The starting design was a 64-residue minibinder whose three helices lay against a largely helical patch of its target, a DUF1569 domain-containing protein from Micrococcales. Every structure and every effect on binding described here came from computation rather than experiment.

Target sequence: MSSPFTSSTDIPDAPSSLAALVTFVDTLESRVRQQGSGAVLLSPRGTYSFSETAQHAAQSIGYSMTGYPHLAPVSLRVTVGRAVKHLFLRRGAMRHNLSAPVSGAPELDPAMPDLAAVAVLRTAVNALVAFTGDLQPHPTYGRCTKAQVVNLQTQHLREHLPGADAPAAPQPATPAR

Starting binder sequence: QNPDYDFEEAIKLFRDGAGDNDNFEEQYQFYKKYVLKEFKDEDPDFIKEILDELKTIFKEVEAQ

Predicted complex (target, then binder):
């Protein structure tokens, strides 16, 4: 059934959201290095390859610091977008169109090797962890605190890559973390 | 520092966008129609949760 990272509103992410995001990327990179990207489940609701998924997530994380190219109208961001944001933060799991690109972003590189794409994602995550500036409005959710950005970006990763950060019973290196 | 920074922006933009329309129920109904159209393929319980959050936002704006 659902993992603690994808379904439960009983497991708040806020106190350990940075740790959860870092652990997600650590676990993801370890699995890809040891077993290849085929060991990571891509959501059946999406159309991106593994490499494209990592690049897409990196774009979204990066834009939270530098500014998204296109935004929904402010009136929608502060009403409908805020409502959806609060719902996802309360539930701990988002639901969105997994095939939608970040509007206005550069095209994803379908030829980028999987580990290079993971490195791009890790670079974006490390930058967000260290970031102390003013975060930029999300195209739908509007302005978010750093804790909210980290939480929502972790949910975004979990929706695209369900179970990628779950403990793997047959993988002895993963449970030792 | 208000962790819900968007709430203060929402009040400003609601007032700017409403012009002379101070009827928050009419404003809620406008955005409710948007939600029902945009999320028409979603589970009805999910749509209801969005609408409940939206109503809470409008109640907070009105109380300001």
């Amino acid at each position: 059934m659902s993992s603690p990272f994808t379904s439960s509103t009983d497991i708040p992410d806020a106190p350990s959201s940075l740790a959860a995001l870092v652990t997600f990327v650590d676990t993801l990179e370890s699995r890809v290095r040891q077993q290849g990207s085929g060991a990571v489940l891509l959501s059946p609701r999406g159309t991106y390859s593994f490499s494209e998924t990592a690049q897409h997530a990196a774009q979204s994380i990066g834009y939270s610091m530098t500014g998204y190219p296109h935004l929904a109208p402010v009136s929608l961001r502060v009403t409908v977008g805020r409502a959806v944001k609060h719902l996802f933060l309360r539930r701990g799991a988002m639901r969105h169109n997994l095939s939608a690109p970040v509007s206005g972003a550069p095209e994803l590189d379908p030829a980028m090797p999987d580990l290079a794409a993971v490195a791009v994602l890790r670079t974006a995550v490390n930058a967000l962890v260290a970031f102390t500036g003013d975060l930029q409005p999300h195209p739908t959710y509007g302005r978010c605190t750093k804790a909210q950005v980290v939480n929502l970006q972790t949910q975004h990763l979990r929706e695209h890559l369900p179970g990628a950060d779950a403990p793997a019973a047959p993988q002895p290196a993963t449970p030792a973390r | 520092q208000n962790p819900d920074y968007d709430f203060e922006e929402a009040i400003k933009l609601f007032r700017d966008g409403a012009g002379d329309n101070d009827n928050f129920e009419e404003q809620y109904q406008f955005y409710k129609k948007y939600v029902l159209k945009e999320f028409k393929d979603e589970d009805p319980d999910f749509i209801k949760e969005i609408l409940d959050e939206l109503k809470t936002i409008f109640k907070e704006v009105e109380a300001q």

The patch ran from Val74 to Arg91 of the target and mixed nonpolar side chains with arginines, with Arg95 and Arg143 on nearby loops. The binder's first helix touched target Val74, Val78, Arg82 and Arg143, and its second covered Leu76, Thr79 and Val80. The third lay along the stretch from Thr79 to Arg90, where it combined packing with salt bridges. Each candidate was compared with the reference, meaning the best design up to that point, which at first was the starting design.

The first candidate carried F39I and was predicted to bind far more weakly. Phe39, in the binder's second helix, had only grazed target Val80 and Val84, and with isoleucine the binder could not be placed reliably. Such light contact hardly explained the loss. The ring may have supported the binder's own core in a way that a smaller, branched side chain could not.

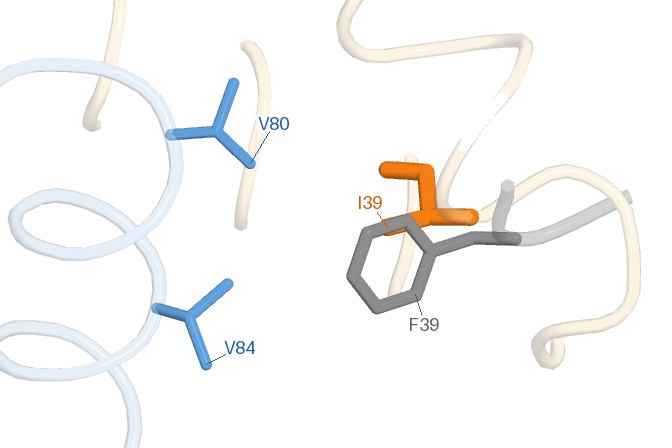
F39I beside target Val80 and Val84, with the variant laid onto the earlier pose; in close-ups the old side chain is gray, the new one orange and the target's residues blue. In every panel, a dashed line is a polar contact in that particular model; a bond that most other predictions lack is treated as absent in the text.

E53F and I57G, made together in the third helix, were predicted to impair binding severely. Binder Glu53 had rested on target Ala83, His86 and Leu87 while forming a salt bridge with Arg90, and Ile57 had packed against Arg82 and Ala83. Phenylalanine carries no charge, and glycine both removes a side chain and tends to destabilize a helix. No dependable pose emerged, and either change could have been responsible.

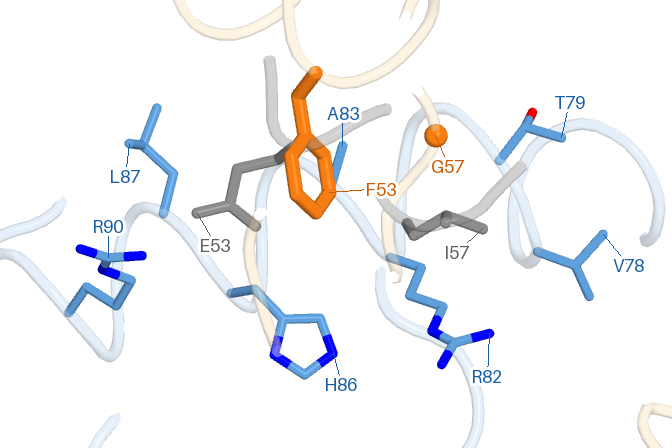
E53F and I57G with target Arg82, Ala83, His86, Leu87 and Arg90.

With E53D alone, the candidate was expected to be a much weaker binder. Its position on the target was uncertain. Aspartate keeps the negative charge but is one methylene shorter, so charge alone appeared insufficient. Glutamate's length probably let it lie across target Leu87 and still reach Arg90.

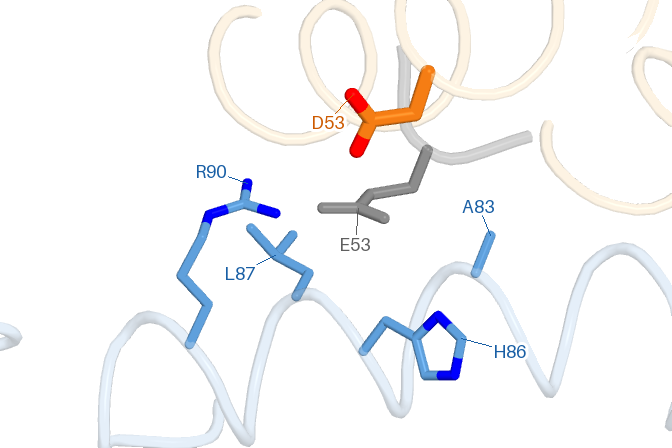
E53D laid onto the earlier pose, with target Ala83, His86, Leu87 and Arg90.

E53G was also predicted to impair binding greatly, and it gave no well-defined complex. Glycine could supply neither the salt bridge to target Arg90 nor the packing on Ala83, His86 and Leu87, and it may have loosened the helix as well.

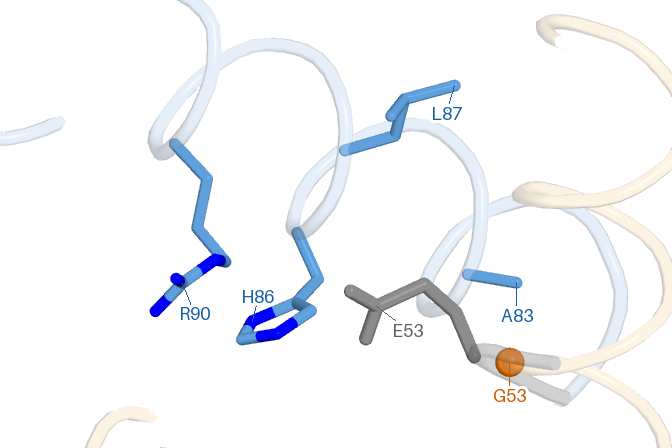
E53G facing target Ala83, His86, Leu87 and Arg90.

For E53N, the prediction was a far weaker binder, again without a settled pose. Asparagine can form hydrogen bonds, but it is both short and neutral. Taken together, the replacements suggested that this position needed reach and negative charge in the same side chain, and the reference kept Glu53.

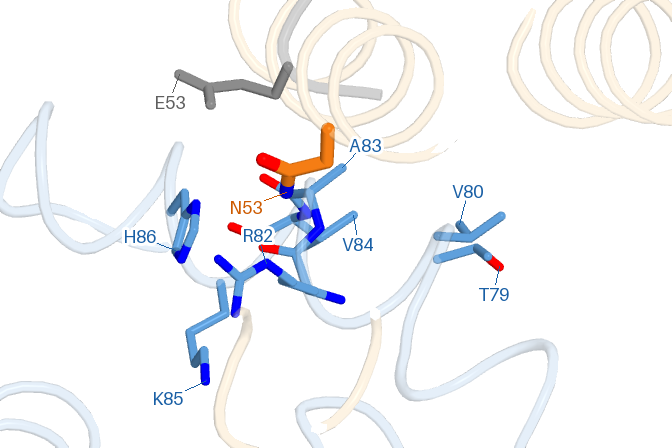
E53N laid onto the earlier pose, near target residues including Arg82, Ala83, Val84 and His86.

F58R, farther along the third helix, was predicted to impair binding sharply. Binder Phe58 had only brushed target Thr79, yet the arginine variant had no trustworthy placement. The contacts offered little explanation. The change may have put a charge where the binder's helices packed together, and a positive charge was also an unlikely match for an arginine-rich surface.

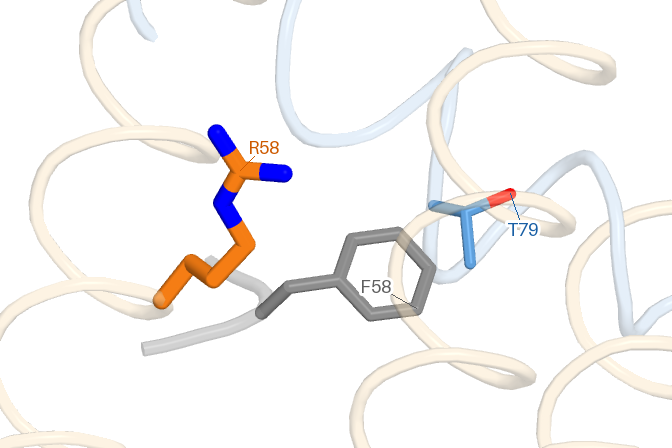
F58R laid onto the earlier pose beside target Thr79.

A candidate combining Y5F, L13V and I50K was expected to be a much weaker binder. In the reference, Tyr5 and Leu13 of the first helix had packed on target Arg143 and Val74 respectively, and Ile50 of the third helix on Val84. The changes removed a hydroxyl, shortened a nonpolar side chain and set a charge opposite a valine. The lysine was the most suspect on chemical grounds, but the model was too uncertain to show new contacts and no change was tested alone.

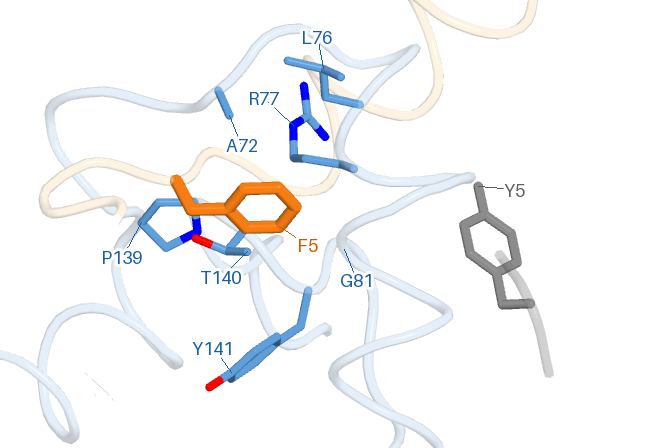
Y5F laid onto the earlier pose, with target residues including Leu76, Arg77, Pro139 and Tyr141.

Y34W was predicted to impair binding, though less drastically. Tyr34 of the binder's second helix had covered target Leu76 and Val80, whereas the tryptophan variant found no convincing pose. Both residues are aromatic, so the larger ring system may simply have fitted this spot less well. The starting design remained the reference.

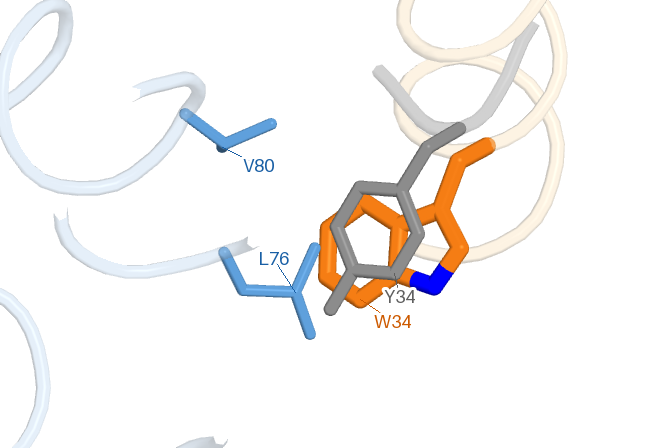
Y34W next to target Leu76 and Val80.

P3Y, at the beginning of the first helix, was predicted to improve binding, and this candidate became the reference. Binder Pro3 had made only glancing contact with target Thr145 and Gln148, and Tyr3 made no persistent contact at all. The contacts therefore did not account for the gain. Replacing the rigid proline might have let this end of the helix settle differently.

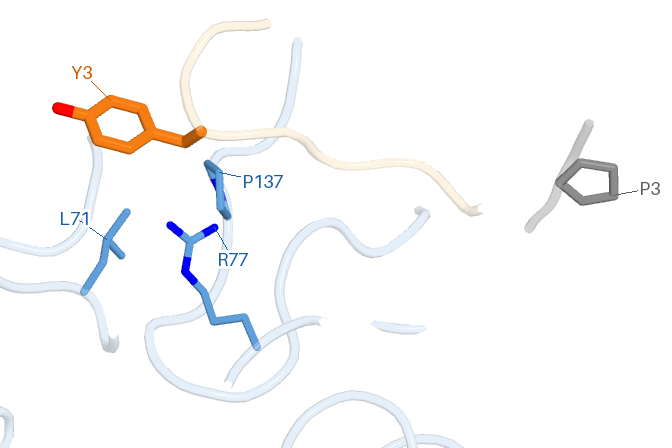
P3Y with target Leu71, Arg77 and Pro137, the old binder laid onto the new pose.

Adding Y31M, E42Y and L54E gave what was expected to be a far weaker binder, with no reliable placement. In the second helix, binder Tyr31 had spanned target Leu76, Thr79 and Val80. Glu42, in a binder loop, had formed a salt bridge with target Arg95, and Leu54 of the third helix had packed on Thr79. The candidate thus gave up a broad ring and an ion pair while putting a charge at a packing position. These possible costs could not be separated.

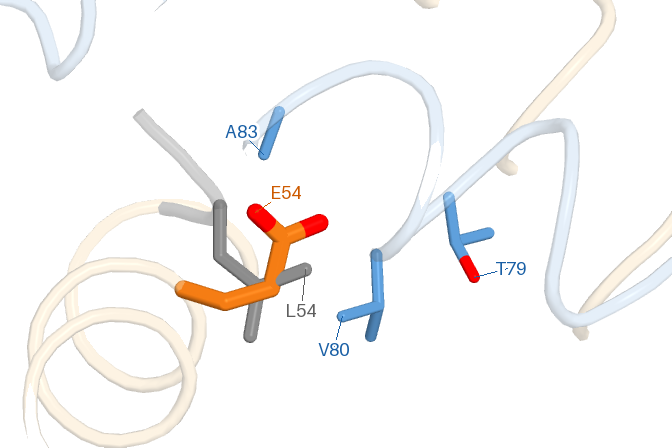
L54E opposite target Thr79, Val80 and Ala83.

F14L, L36E and K48Q, one in each helix, were together predicted to improve binding greatly, and all were carried forward. None of the original residues had held a lasting contact with the target. Afterwards binder Leu14 packed on target Thr79, while Glu36 and Gln48 still made no regular contact. The leucine may have fitted better between binder and target, and the other two changes made the binder more negative, which could have suited the target's arginines. No single change could be given the credit.

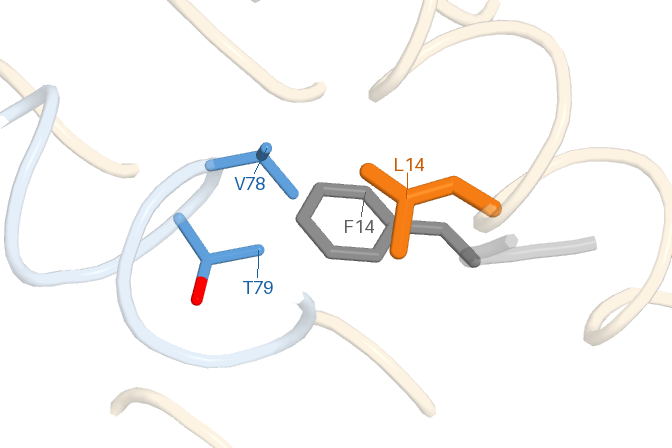
F14L beside target Val78 and Thr79.

The combination of L13W, Y34V and I50V was predicted to impair binding and was not kept. Binder Trp13 lay on target Ser75, whereas Leu13 had met the nonpolar Val74. Val34 still touched target Val80 but no longer reached Leu76, and Val50 preserved the contact with Val84. Binder Leu14 also lost its packing on Thr79. Poorer coverage of the target's nonpolar surface was a plausible cause, although it could not be assigned to one change.

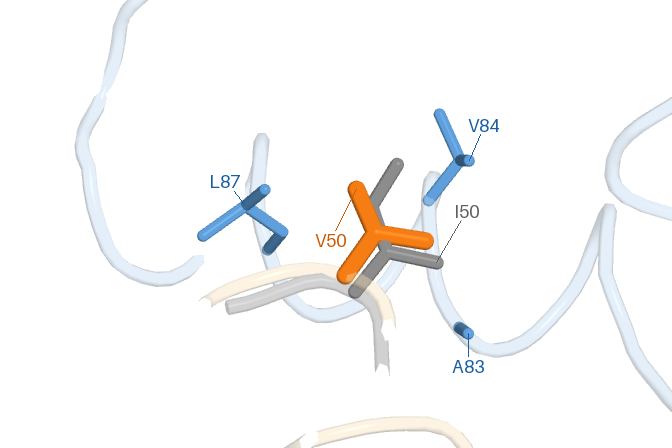
I50V with target Ala83, Val84 and Leu87.

With D6Y in the first helix, a weaker binder was expected. In the reference, Asp6 had packed on target Val78 and Arg143 and formed a hydrogen bond to the Arg143 backbone. Tyr6 lay against Arg143 and Cys144 but lacked that bond. Binder Tyr5 lost its contact with Arg143, while Leu14 gained one with Val78. The extra aromatic surface apparently did not make up for the loss of an acidic, hydrogen-bonding group among the arginines, and Asp6 was retained.

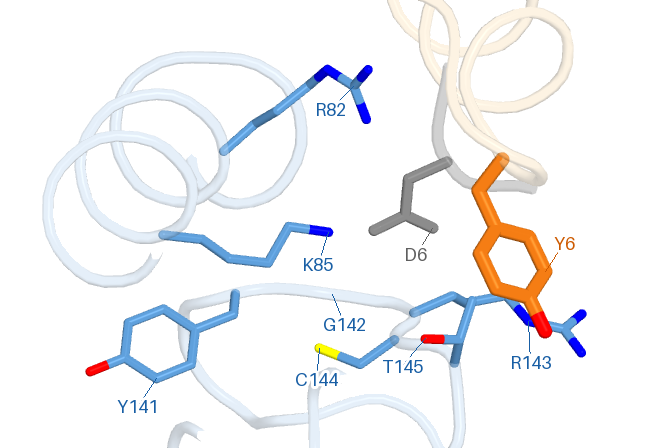
D6Y near target residues including Arg82, Gly142, Arg143 and Cys144.

F7E and V61I were predicted to improve binding, and the pair entered the reference. Binder Phe7 had simply packed on target Arg82. In a shifted pose, Glu7 formed salt bridges with Arg77 and Arg82, hydrogen-bonded to the Arg143 backbone, and packed on Val74, Val78 and Arg143. Position 61, in the third helix, had no consistent target contact before or after.

The first helix found new partners as it moved. Binder Asp4 switched its salt bridge from target Arg82 to Arg143, Asp6 gave up its backbone hydrogen bond and paired with Arg77, Ala10 met Val74, and Tyr5 left Arg143. This network made Glu7 the likelier source of the gain, though it was never tested apart from V61I.

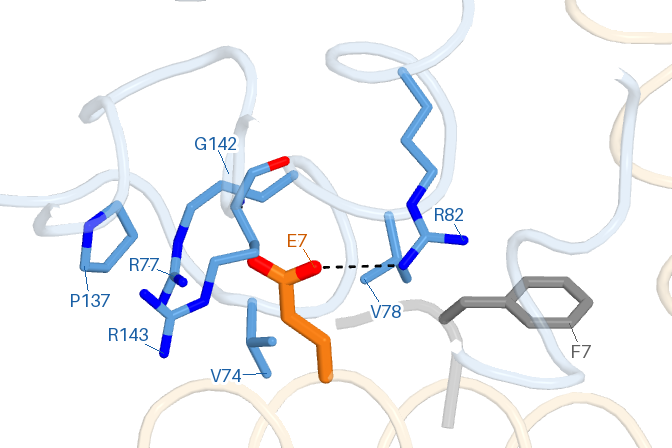
F7E among target Val74, Arg77, Val78, Arg82 and Arg143, the old binder laid onto the new pose.

D6N and E7Q together were predicted to impair binding heavily, so the reference stood. Each replaced an acid with an amide of nearly the same shape. The salt bridges to target Arg77 and Arg82 disappeared, and neither new residue kept a stable contact. The pose shifted, binder Asp4 lost its bridge to Arg143, and Ala10 and Ile11 left Val74 and Val78. New packing of binder Tyr5 and Leu14 on Val78 did not compensate. Because shape had changed so little, the result pointed to negative charge at one or both positions as what held this helix in place.

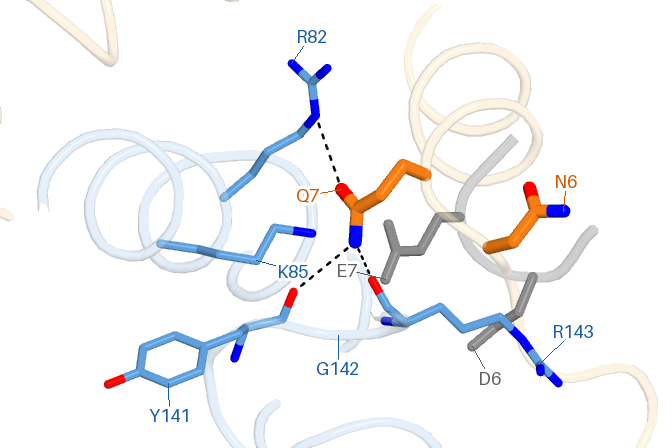
D6N and E7Q near target Arg82, Lys85, Tyr141, Gly142 and Arg143, the old binder laid onto the new pose.

The best design overall carried P3Y, F7E, F14L, L36E, K48Q and V61I. It was expected to be a far stronger binder than the starting design, and its interface was modelled with confidence.

Final binder sequence: QNYDYDEEEAIKLLRDGAGDNDNFEEQYQFYKKYVEKEFKDEDPDFIQEILDELKTIFKEIEAQ

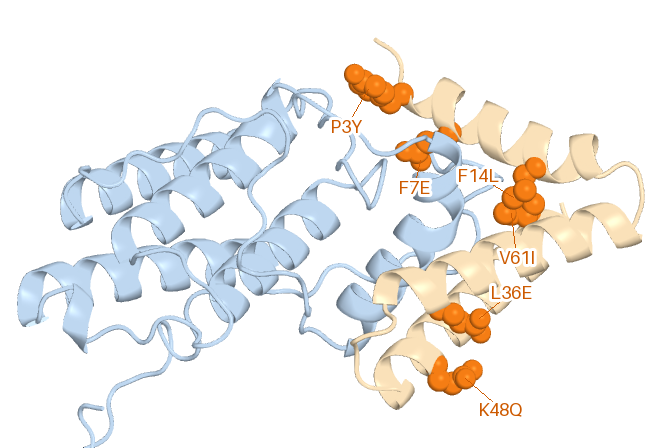
The final complex, with the target pale blue, the binder pale orange and the side chains that differ from the start shown as orange spheres.

The predictions favored a binder that covered the target's nonpolar helical face and met the surrounding arginines with acids. At one end, binder Asp4, Asp6 and Glu7 engaged target Arg143, Arg77 and Arg82. At the other, Glu42, Glu49 and Glu53 paired with Arg95, Arg91 and Arg90, and position 53 appeared to need the full length of glutamate. Between them, binder Tyr31, Tyr34 and Val35 covered the area around target Leu76 and Val80. Nonpolar Phe39, Phe46, Ile50, Leu54, Ile57 and Phe58 lined the stretch from target Thr79 to Phe88.

The predictions disfavored shortening Glu53, neutralizing the acids of the first helix, making position 34 larger and introducing charge at packing positions, although the evidence for some of these came from combined changes. They also argued for keeping Phe39 and Phe58, whose replacement was far more costly than their light initial contacts had suggested.